Substitutions in a minibinder against a bacterial BON domain-containing protein

Target, a bacterial BON domain-containing protein: MDQKENQTDLKITQQIRQSVMADGSLSFTAKNVKIITAGGKVTLRGPVKTDAERSAIEAAARKVAGVSQVDNQIEVKK

Starting minibinder: SIEEILMKLSEEQFNYLLRNYKFFRKAAEAEGISREELMEQFKEFILYELDGQIDEDEAYEIIEYFEKIVKKEQ

Backbone model:
Amino acid sequence: MDQKENQTDLKITQQIRQSVMADGSLSFTAKNVKIITAGGKVTLRGPVKTDAERSAIEAAARKVAGVSQVDNQIEVKK
Amino acid sequence: SIEEILMKLSEEQFNYLLRNYKFFRKAAEAEGISREELMEQFKEFILYELDGQIDEDEAYEIIEYFEKIVKKEQ
Repeated sequence: MDQKENQTDLKITQQIRQSVMADGSLSFTAKNVKIITAGGKVTLRGPVKTDAERSAIEAAARKVAGVSQVDNQIEVKK
Repeated sequence: SIEEILMKLSEEQFNYLLRNYKFFRKAAEAEGISREELMEQFKEFILYELDGQIDEDEAYEIIEYFEKIVKKEQ
């Protein structure tokens, strides 16, 4: 029996990644955001250039089914 | 060899990396990011996502392979 919990977390990470990559408003720098999902809790890390990008990435994560918590550790570095 | 490096990846890992490479490439073109910077940043993406499964030189070989795939699709 596959570990459904691990596969669910991986699917969540991939869906967040897809949303971030497809968002044309996000800069090249923002696309390299680090995404860690464990048990439905998503941690976001890495630099972005603006507060708008930080908020957009968090919003993308919260929209994915199965996400219960978002720990936004993204730093805005201009 | 590229064949040996690719054998270290699951099919799912390969497809995930290639799909993301295409997005990185598209963003780089839109912003005028150099090929060298694109390769450096996606190399960092690979190293992070694979969590030490491959080394820096292997990551660059994967990227060069991806470049060939994308160029053939034109």

All structures and outcomes described here came from computation, not from laboratory measurement.

Step 1 made the substitutions E12A/E31R in helix 2 of the starting binder. E12 had hydrogen-bonded to target Q14, while E31 had rested against target S27 and F28 and hydrogen-bonded to the F28 backbone. With these swapped in, the design ended up a far weaker binder in the prediction. It could not be placed reliably on the target. Arginine cannot accept a hydrogen bond as a carboxylate does, which may explain the result, although E12A also removed a polar group. The starting design remained the template, meaning the best design so far and the basis for new substitutions.

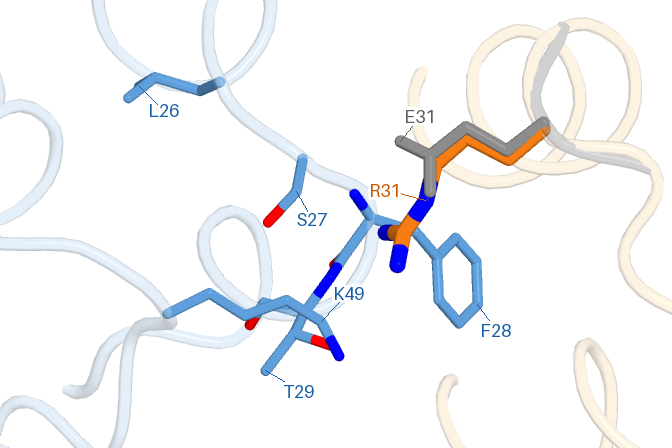
E31R, laid onto the earlier design's pose near target S27, F28 and K49, with the old side chain in gray, the new one in orange and target residues in blue. The close-ups each come from a single predicted structure, whose polar contacts are dashed; the text counts only contacts that most of the models share.

Step 2 introduced I5A/F45I. Binder I5, in helix 1, had made no lasting contact with the target, and F45, in helix 3, had leaned on target R17. With I5A/F45I, the binder was predicted to hold the target more tightly, and both substitutions entered the template. A5 stayed off the interface and I45 still met R17. Binder Q41 and Y48 gained packing against target N32 and I36, respectively, while binder A27 and L38 left target F28 and Q41 lost its backbone hydrogen bond to N32. The smaller side chain at 45 may have let helix 3 settle more favorably.

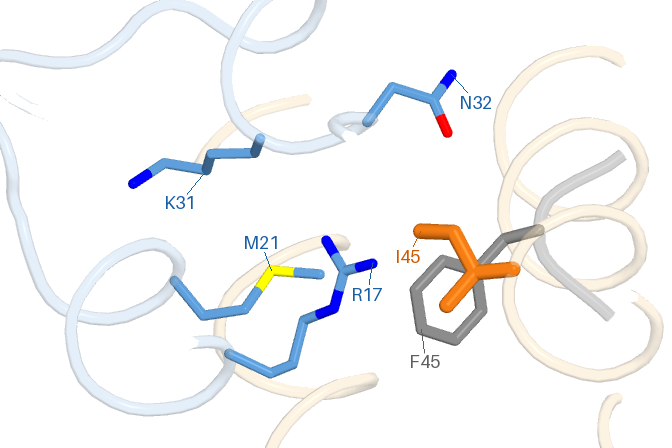
F45I beside target R17, M21, K31 and N32.

Step 3 tried E31Y/Y48F. Binder E31 had held target S27 and F28, and binder Y48 had lain against target K34 and I36 with a hydrogen bond to target R45. As a variant of the template, E31Y/Y48F was a much weaker predicted binder, and it was dropped. No dependable model of the complex emerged. The loss of either the carboxylate at 31 or the hydroxyl at 48 could have contributed, though the resemblance to step 1 pointed toward position 31.

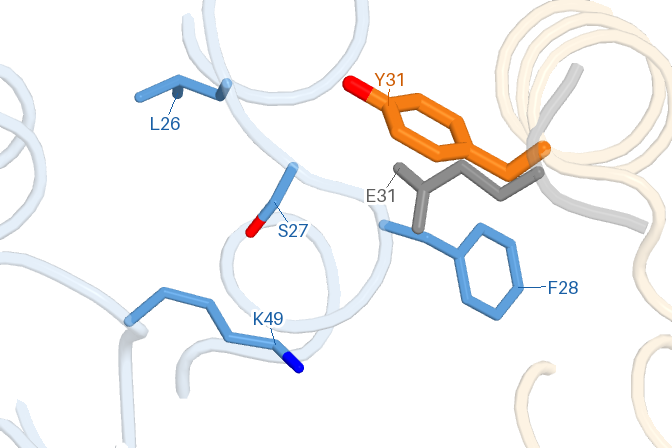
E31Y beside target L26, S27, F28 and K49.

Step 4 combined F23H/Y48N. Binder F23, in helix 2, had covered target M21 and A22, while binder Y48 had reached target K34, I36 and R45. The computed consequence was strengthened binding, and the pair was carried forward. H23 kept the contacts with M21 and A22, N48 only grazed target I35, and binder A27 returned to target F28. The tyrosine's contacts were evidently dispensable, and histidine seemed able to supply a flat face as phenylalanine had. The contacts alone did not clearly account for the gain.

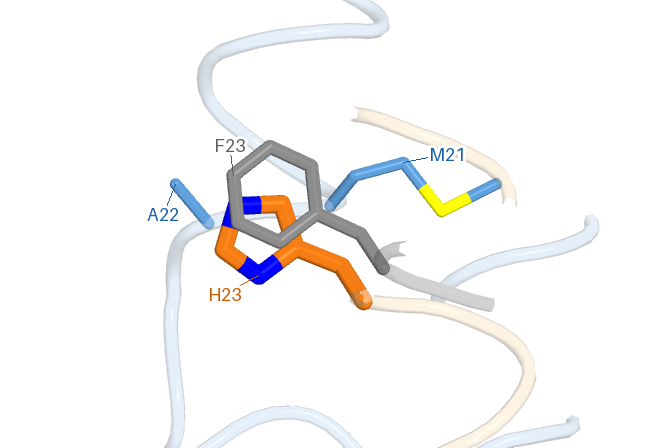
F23H next to target M21 and A22.

Step 5 made N20P/Q41E. Binder N20, in helix 2, had touched target M21, and binder Q41, in helix 3, had sat against target F28 and N32, hydrogen-bonding to the latter. The variant was expected to be a far poorer binder than the template and was not kept. P20 touched target R17 as well as M21, and E41 preserved the glutamine's contacts, but binder R19 lost its hydrogen bond to target Q18. Proline lacks the backbone NH that a helix relies on, so it may have distorted helix 2 around its neighbor R19.

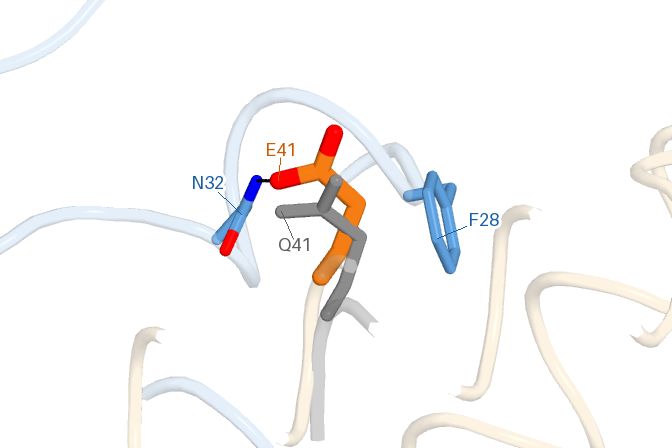
Q41E next to target F28 and N32.

Step 6 introduced F24Y/E31K, both in helix 2. Binder F24 had nestled among target M21, F28, K31 and N32, and binder E31 had contacted target S27 and F28. Swapping in the pair left a binder predicted to be much weaker, so the template stood. The variant had no trustworthy placement from which to read contacts. Charge reversal at 31 was a plausible cause, as in step 1, although the added hydroxyl at 24 might also have been hard to accommodate.

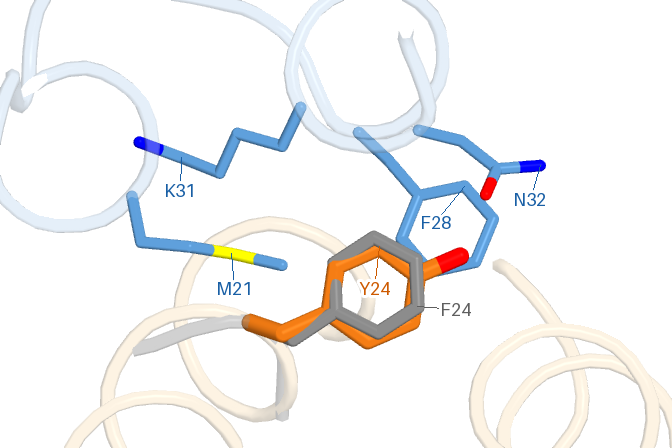
F24Y, laid onto the earlier design's pose, among target M21, F28, K31 and N32.

Step 7 tested N20V/F24M. Both original residues had touched target M21, with F24 also reaching target F28, K31 and N32. With N20V/F24M, the modelled binder appeared to bind less tightly, and it was set aside. V20 met target R17 and M21, but M24 retained only M21 and F28. Binder H23 traded its packing on target A22 for a hydrogen bond to the M21 backbone, and binder Y16 and L38 picked up target Q18 and F28, respectively. These additions apparently did not offset the reduced coverage at 24 or the presence of valine, a poor helix former, at 20.

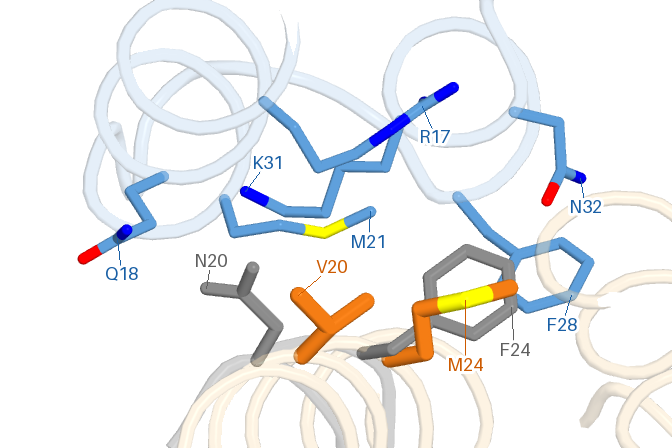
N20V/F24M with target R17, Q18, M21, F28, K31 and N32.

Step 8 made E31F/I33F. Binder E31 had hydrogen-bonded to the backbone of target F28, and binder I33, in the loop between helices 2 and 3, had packed against the same residue. This variant of the template was computed to be a far weaker binder and was discarded. Its position on the target was left uncertain. Phenylalanine at 31 could not supply the hydrogen bond, and the added rings may have crowded F28.

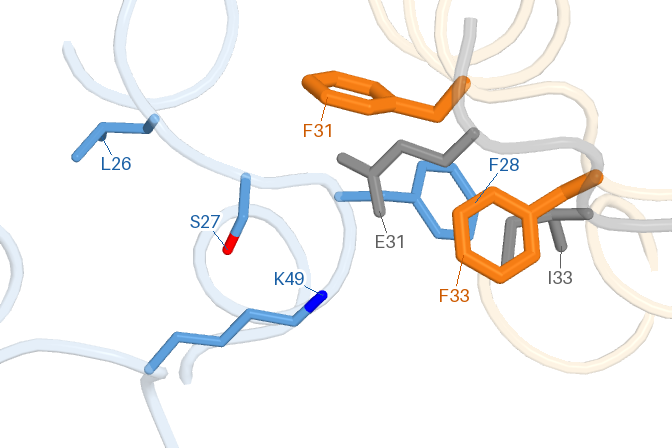
E31F/I33F near target L26, S27, F28 and K49.

Step 9 tried R19K/F42N. Binder R19, in helix 2, had hydrogen-bonded to target Q18, and binder F42, in helix 3, had just brushed target M21. The predicted consequence was weakened binding, and the template was unchanged. K19 made only marginal contact with Q18, and N42 had no stable partner on the target. Lysine kept the charge, suggesting that arginine's reach and bonding geometry mattered, but removing the ring at 42 could also have loosened the binder's own core.

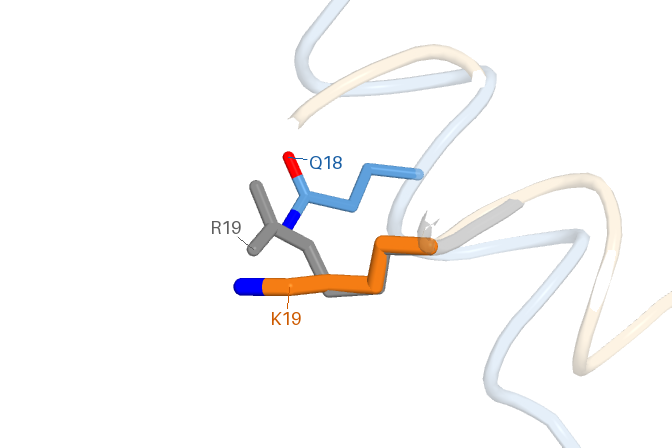
R19K next to target Q18.

Step 10 combined R19E/I45F, replacing the binder's partner for target Q18 and restoring the original residue where I45 had rested on target R17. The result was likely a much poorer binder than the template, according to the prediction, and was rejected. E19 made no steady contact, while F45 still lay on R17. Binder L38 regained target F28 and Q41 its backbone hydrogen bond to target N32, but binder H23 and E49 lost target A22 and T13, respectively. Both the missing bond to Q18 and the bulk at 45 may have counted against it.

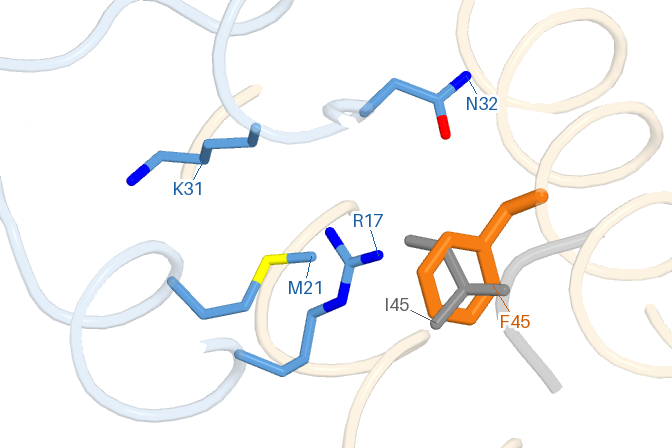
I45F beside target R17, M21, K31 and N32.

Step 11 introduced F24I/L50A. Binder F24 had contacted target M21, F28, K31 and N32, whereas L50, in binder helix 3, had scarcely reached target Q14. With these swapped in, predicted binding ended up about the same as that of the template, which was retained. I24 kept all of the ring's partners except N32, and A50 was out of contact. Binder E37 gained target F28, while binder Q41 lost its hydrogen bond to N32. A sizeable aliphatic side chain seemed able to stand in for the ring at 24.

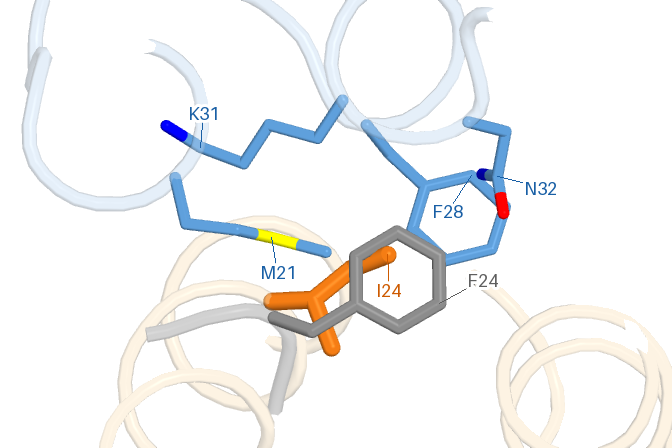
F24I among target M21, F28, K31 and N32.

Step 12 tested A27R/I33L. Binder A27, in helix 2, had fitted against target F28 and K31, and binder I33 had also touched F28. With A27R/I33L, the binder was predicted to bind far less tightly, and neither substitution was kept. No reliable bound arrangement was found. Arginine was probably too large for the alanine's space and would have brought positive charge near target K31, though an effect of the leucine could not be excluded.

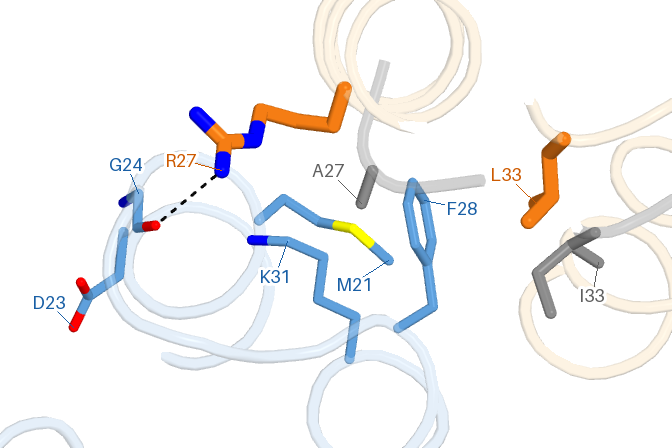
A27R/I33L near target M21, D23, G24, F28 and K31.

Step 13 made A30R/D55T, in binder helix 2 and a loop, respectively. Neither original residue had been in steady contact with the target. As a variant of the template, A30R/D55T was a stronger predicted binder, and it became the new template. R30 formed a hydrogen bond to the backbone of target L26, while T55 remained off the interface. The long arginine may have helped by extending the edge of the binding site, but it was not tested alone.

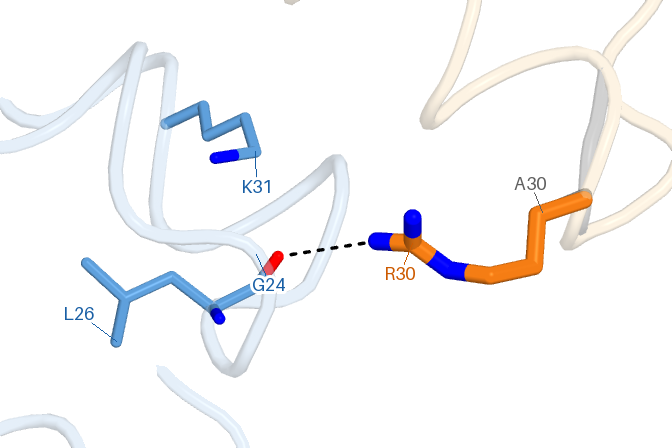
A30R beside target G24, L26 and K31.

Step 14 tried F24P/E31T. Binder F24 had sat among target M21, F28, K31 and N32. Binder E31, besides its contacts with target S27 and F28, had formed a salt bridge with target K49 in this template. The computed consequence was greatly weakened binding, and the pair was dropped. The binder could not be positioned with any certainty. Proline probably disrupted helix 2, and threonine had neither the reach nor the charge of glutamate.

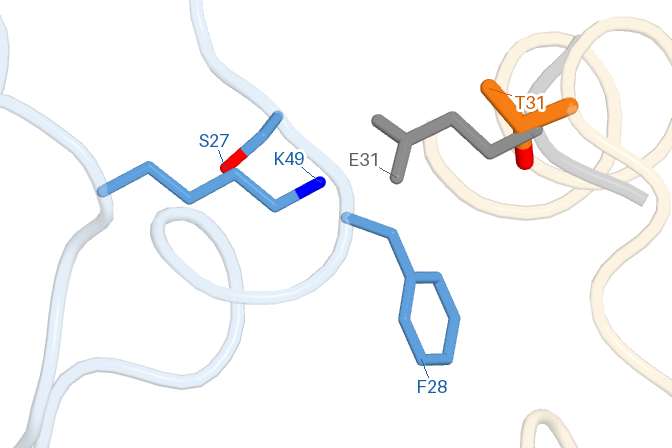
E31T, laid onto the earlier design's pose, near target S27, F28 and K49.

Step 15 combined F24L/I45V. Binder F24 had met target M21, F28, K31 and N32, and binder I45 had met target R17 and N32. The prediction put this binder roughly on par with the template, which stayed in place. L24 kept M21, F28 and K31, and V45 lay against R17 and M21. Binder E37 and Q41 gained packing on target F28 and N32, respectively, and target R17 lost binder Y16 but gained a hydrogen bond with binder N48. As in step 11, a large branched side chain appeared sufficient at 24, and valine seemed acceptable at 45.

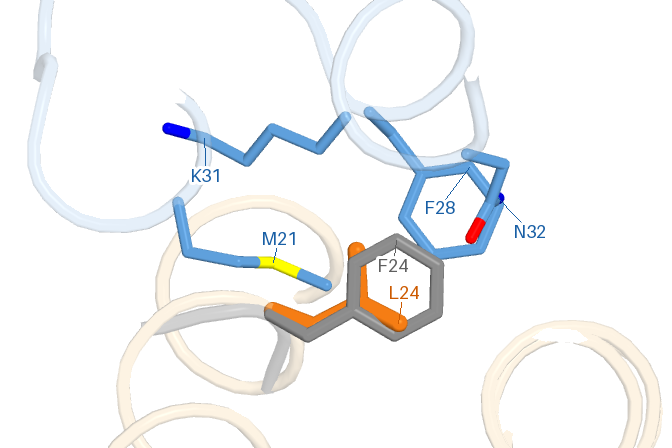
F24L among target M21, F28, K31 and N32.

Step 16 introduced R19V/F24V. Binder R19 had both packed against and hydrogen-bonded to target Q18, and binder F24 had spanned target M21, F28, K31 and N32. Swapping in the valines gave a weaker binder in the model, and the template was kept. V19 hardly reached Q18, and V24 held only M21 and F28, although binder E37 and Q41 again gained packing on F28 and N32. Valine was probably too short for one or both positions.

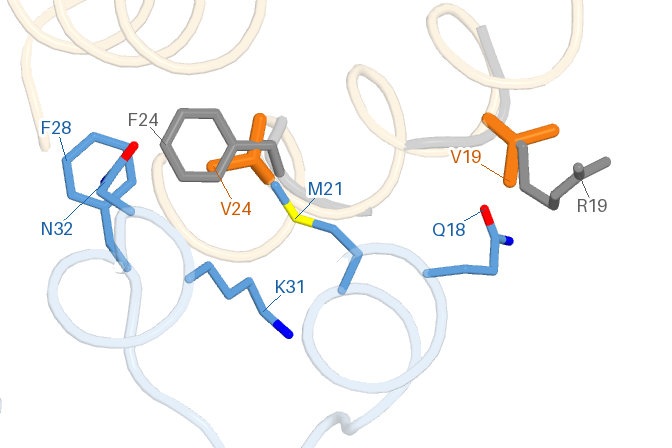
R19V/F24V with target Q18, M21, F28, K31 and N32.

Step 17 made N20W/F24V. Binder N20 had touched target M21, which binder F24 had also contacted along with target F28, K31 and N32. With N20W/F24V, the binder was expected to bind much less tightly, and it was discarded. It shifted on the target, with W20 lying on target R17 and M21 and hydrogen-bonding to the K31 backbone, and V24 touching only F28 and K31. Binder H23, R30 and E37 found new contacts, but binder R19 and Q41 lost their hydrogen bonds to target Q18 and N32, and binder I45 left R17. The bulky tryptophan may have levered the binder out of its former seat.

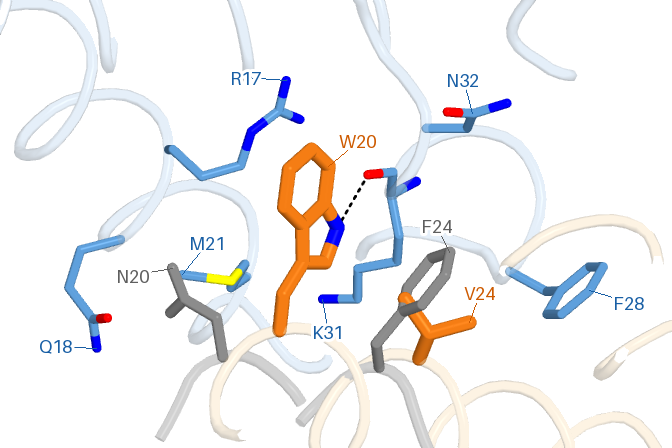
N20W/F24V with target R17, Q18, M21, F28, K31 and N32.

Step 18 tested I33M/E49D. Binder I33 had rested on target F28, and E49, in binder helix 3, had touched target T13 and formed a salt bridge with target R17. This variant was a stronger binder by computation and replaced the template. M33 stayed on F28, while D49 kept the salt bridge, packed against R17 and made a backbone hydrogen bond to target Q14. Binder E44 and N48 gained hydrogen bonds to target N32 and R17, respectively, and binder I45 reached target M21, although binder F24 lost N32. The shorter acid may have drawn helix 3 closer, but its effect was not separated from the methionine's.

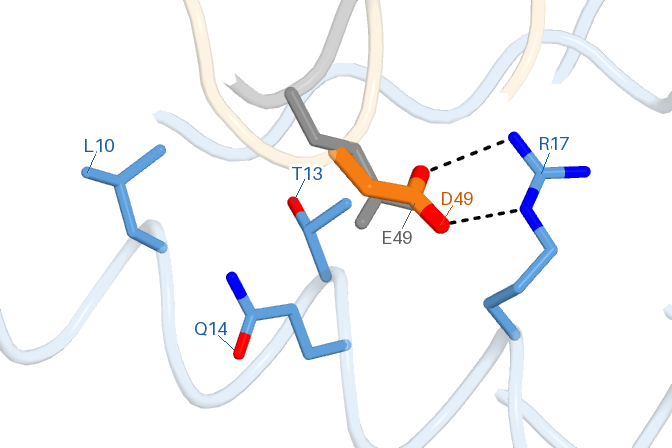
E49D beside target L10, T13, Q14 and R17.

Step 19 tried E31D/M33V. Binder E31 had engaged target S27, F28 and K49, and binder M33 had lain against F28. The predicted consequence was essentially preserved binding, and the template was not replaced. D31 kept the packing and backbone hydrogen bond with F28 but lost S27 and K49, and V33 still touched F28. Binder Q41 gained packing on target N32, while binder F42 and I45 left target M21. This suggested that a carboxylate at the F28 backbone mattered more than the salt bridge.

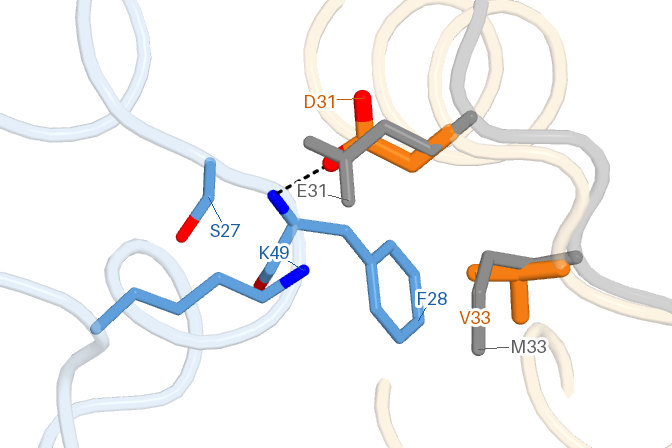
E31D/M33V near target S27, F28 and K49.

The best design overall came from step 18. It carried I5A/F23H/A30R/I33M/F45I/Y48N/E49D/D55T, had a confidently modelled interface, and was predicted to bind far better than the starting design.

Final minibinder: SIEEALMKLSEEQFNYLLRNYKHFRKAAEREGMSREELMEQFKEIILNDLDGQITEDEAYEIIEYFEKIVKKEQ

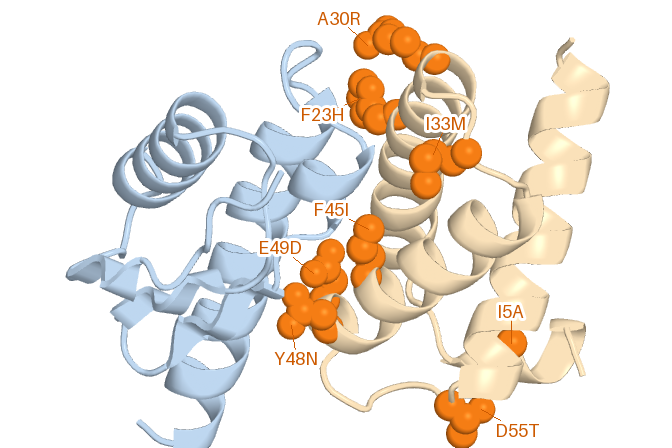
The whole final complex, with the target in pale blue, the binder in pale orange and the side chains that differ from the start as orange spheres.

Taken together, the predictions favored a binder that enclosed target M21 and F28 in closely fitting side chains and surrounded them with polar contacts. Because substitutions came in pairs, the preferences at single positions were inferences. The most consistent was for an acid at binder 31, glutamate or aspartate, to bond to the backbone of target F28. Binder 24 favored a large hydrophobic residue spanning target M21, F28 and K31, with phenylalanine, isoleucine and leucine faring alike. Alanines at binder 27 and 28 and methionine, isoleucine or valine at 33 lined the space around F28, and histidine suited binder 23 over target M21 and A22.

Around target R17, the predictions favored a compact branched residue at binder 45, asparagine at 48 and aspartate at 49. They also favored keeping binder R19 for target Q18 and binder N20 against target M21. Binder E12 and Y16 engaged target K11 and Q14, respectively, and binder Q41 and E44 hydrogen-bonded to target N32. Arginine at binder 30 accompanied a gain, although its bond to target L26 was not among the final contacts.

The changes to avoid, by these predictions, were a non-acidic residue at binder 31, proline within helix 2, a bulky residue at 20 or 27, valine at 24 and loss of the arginine at 19. Several variants gained contacts and still fared worse, so the predictions favored additions that left the hydrogen bonds to target Q18 and the F28 backbone intact.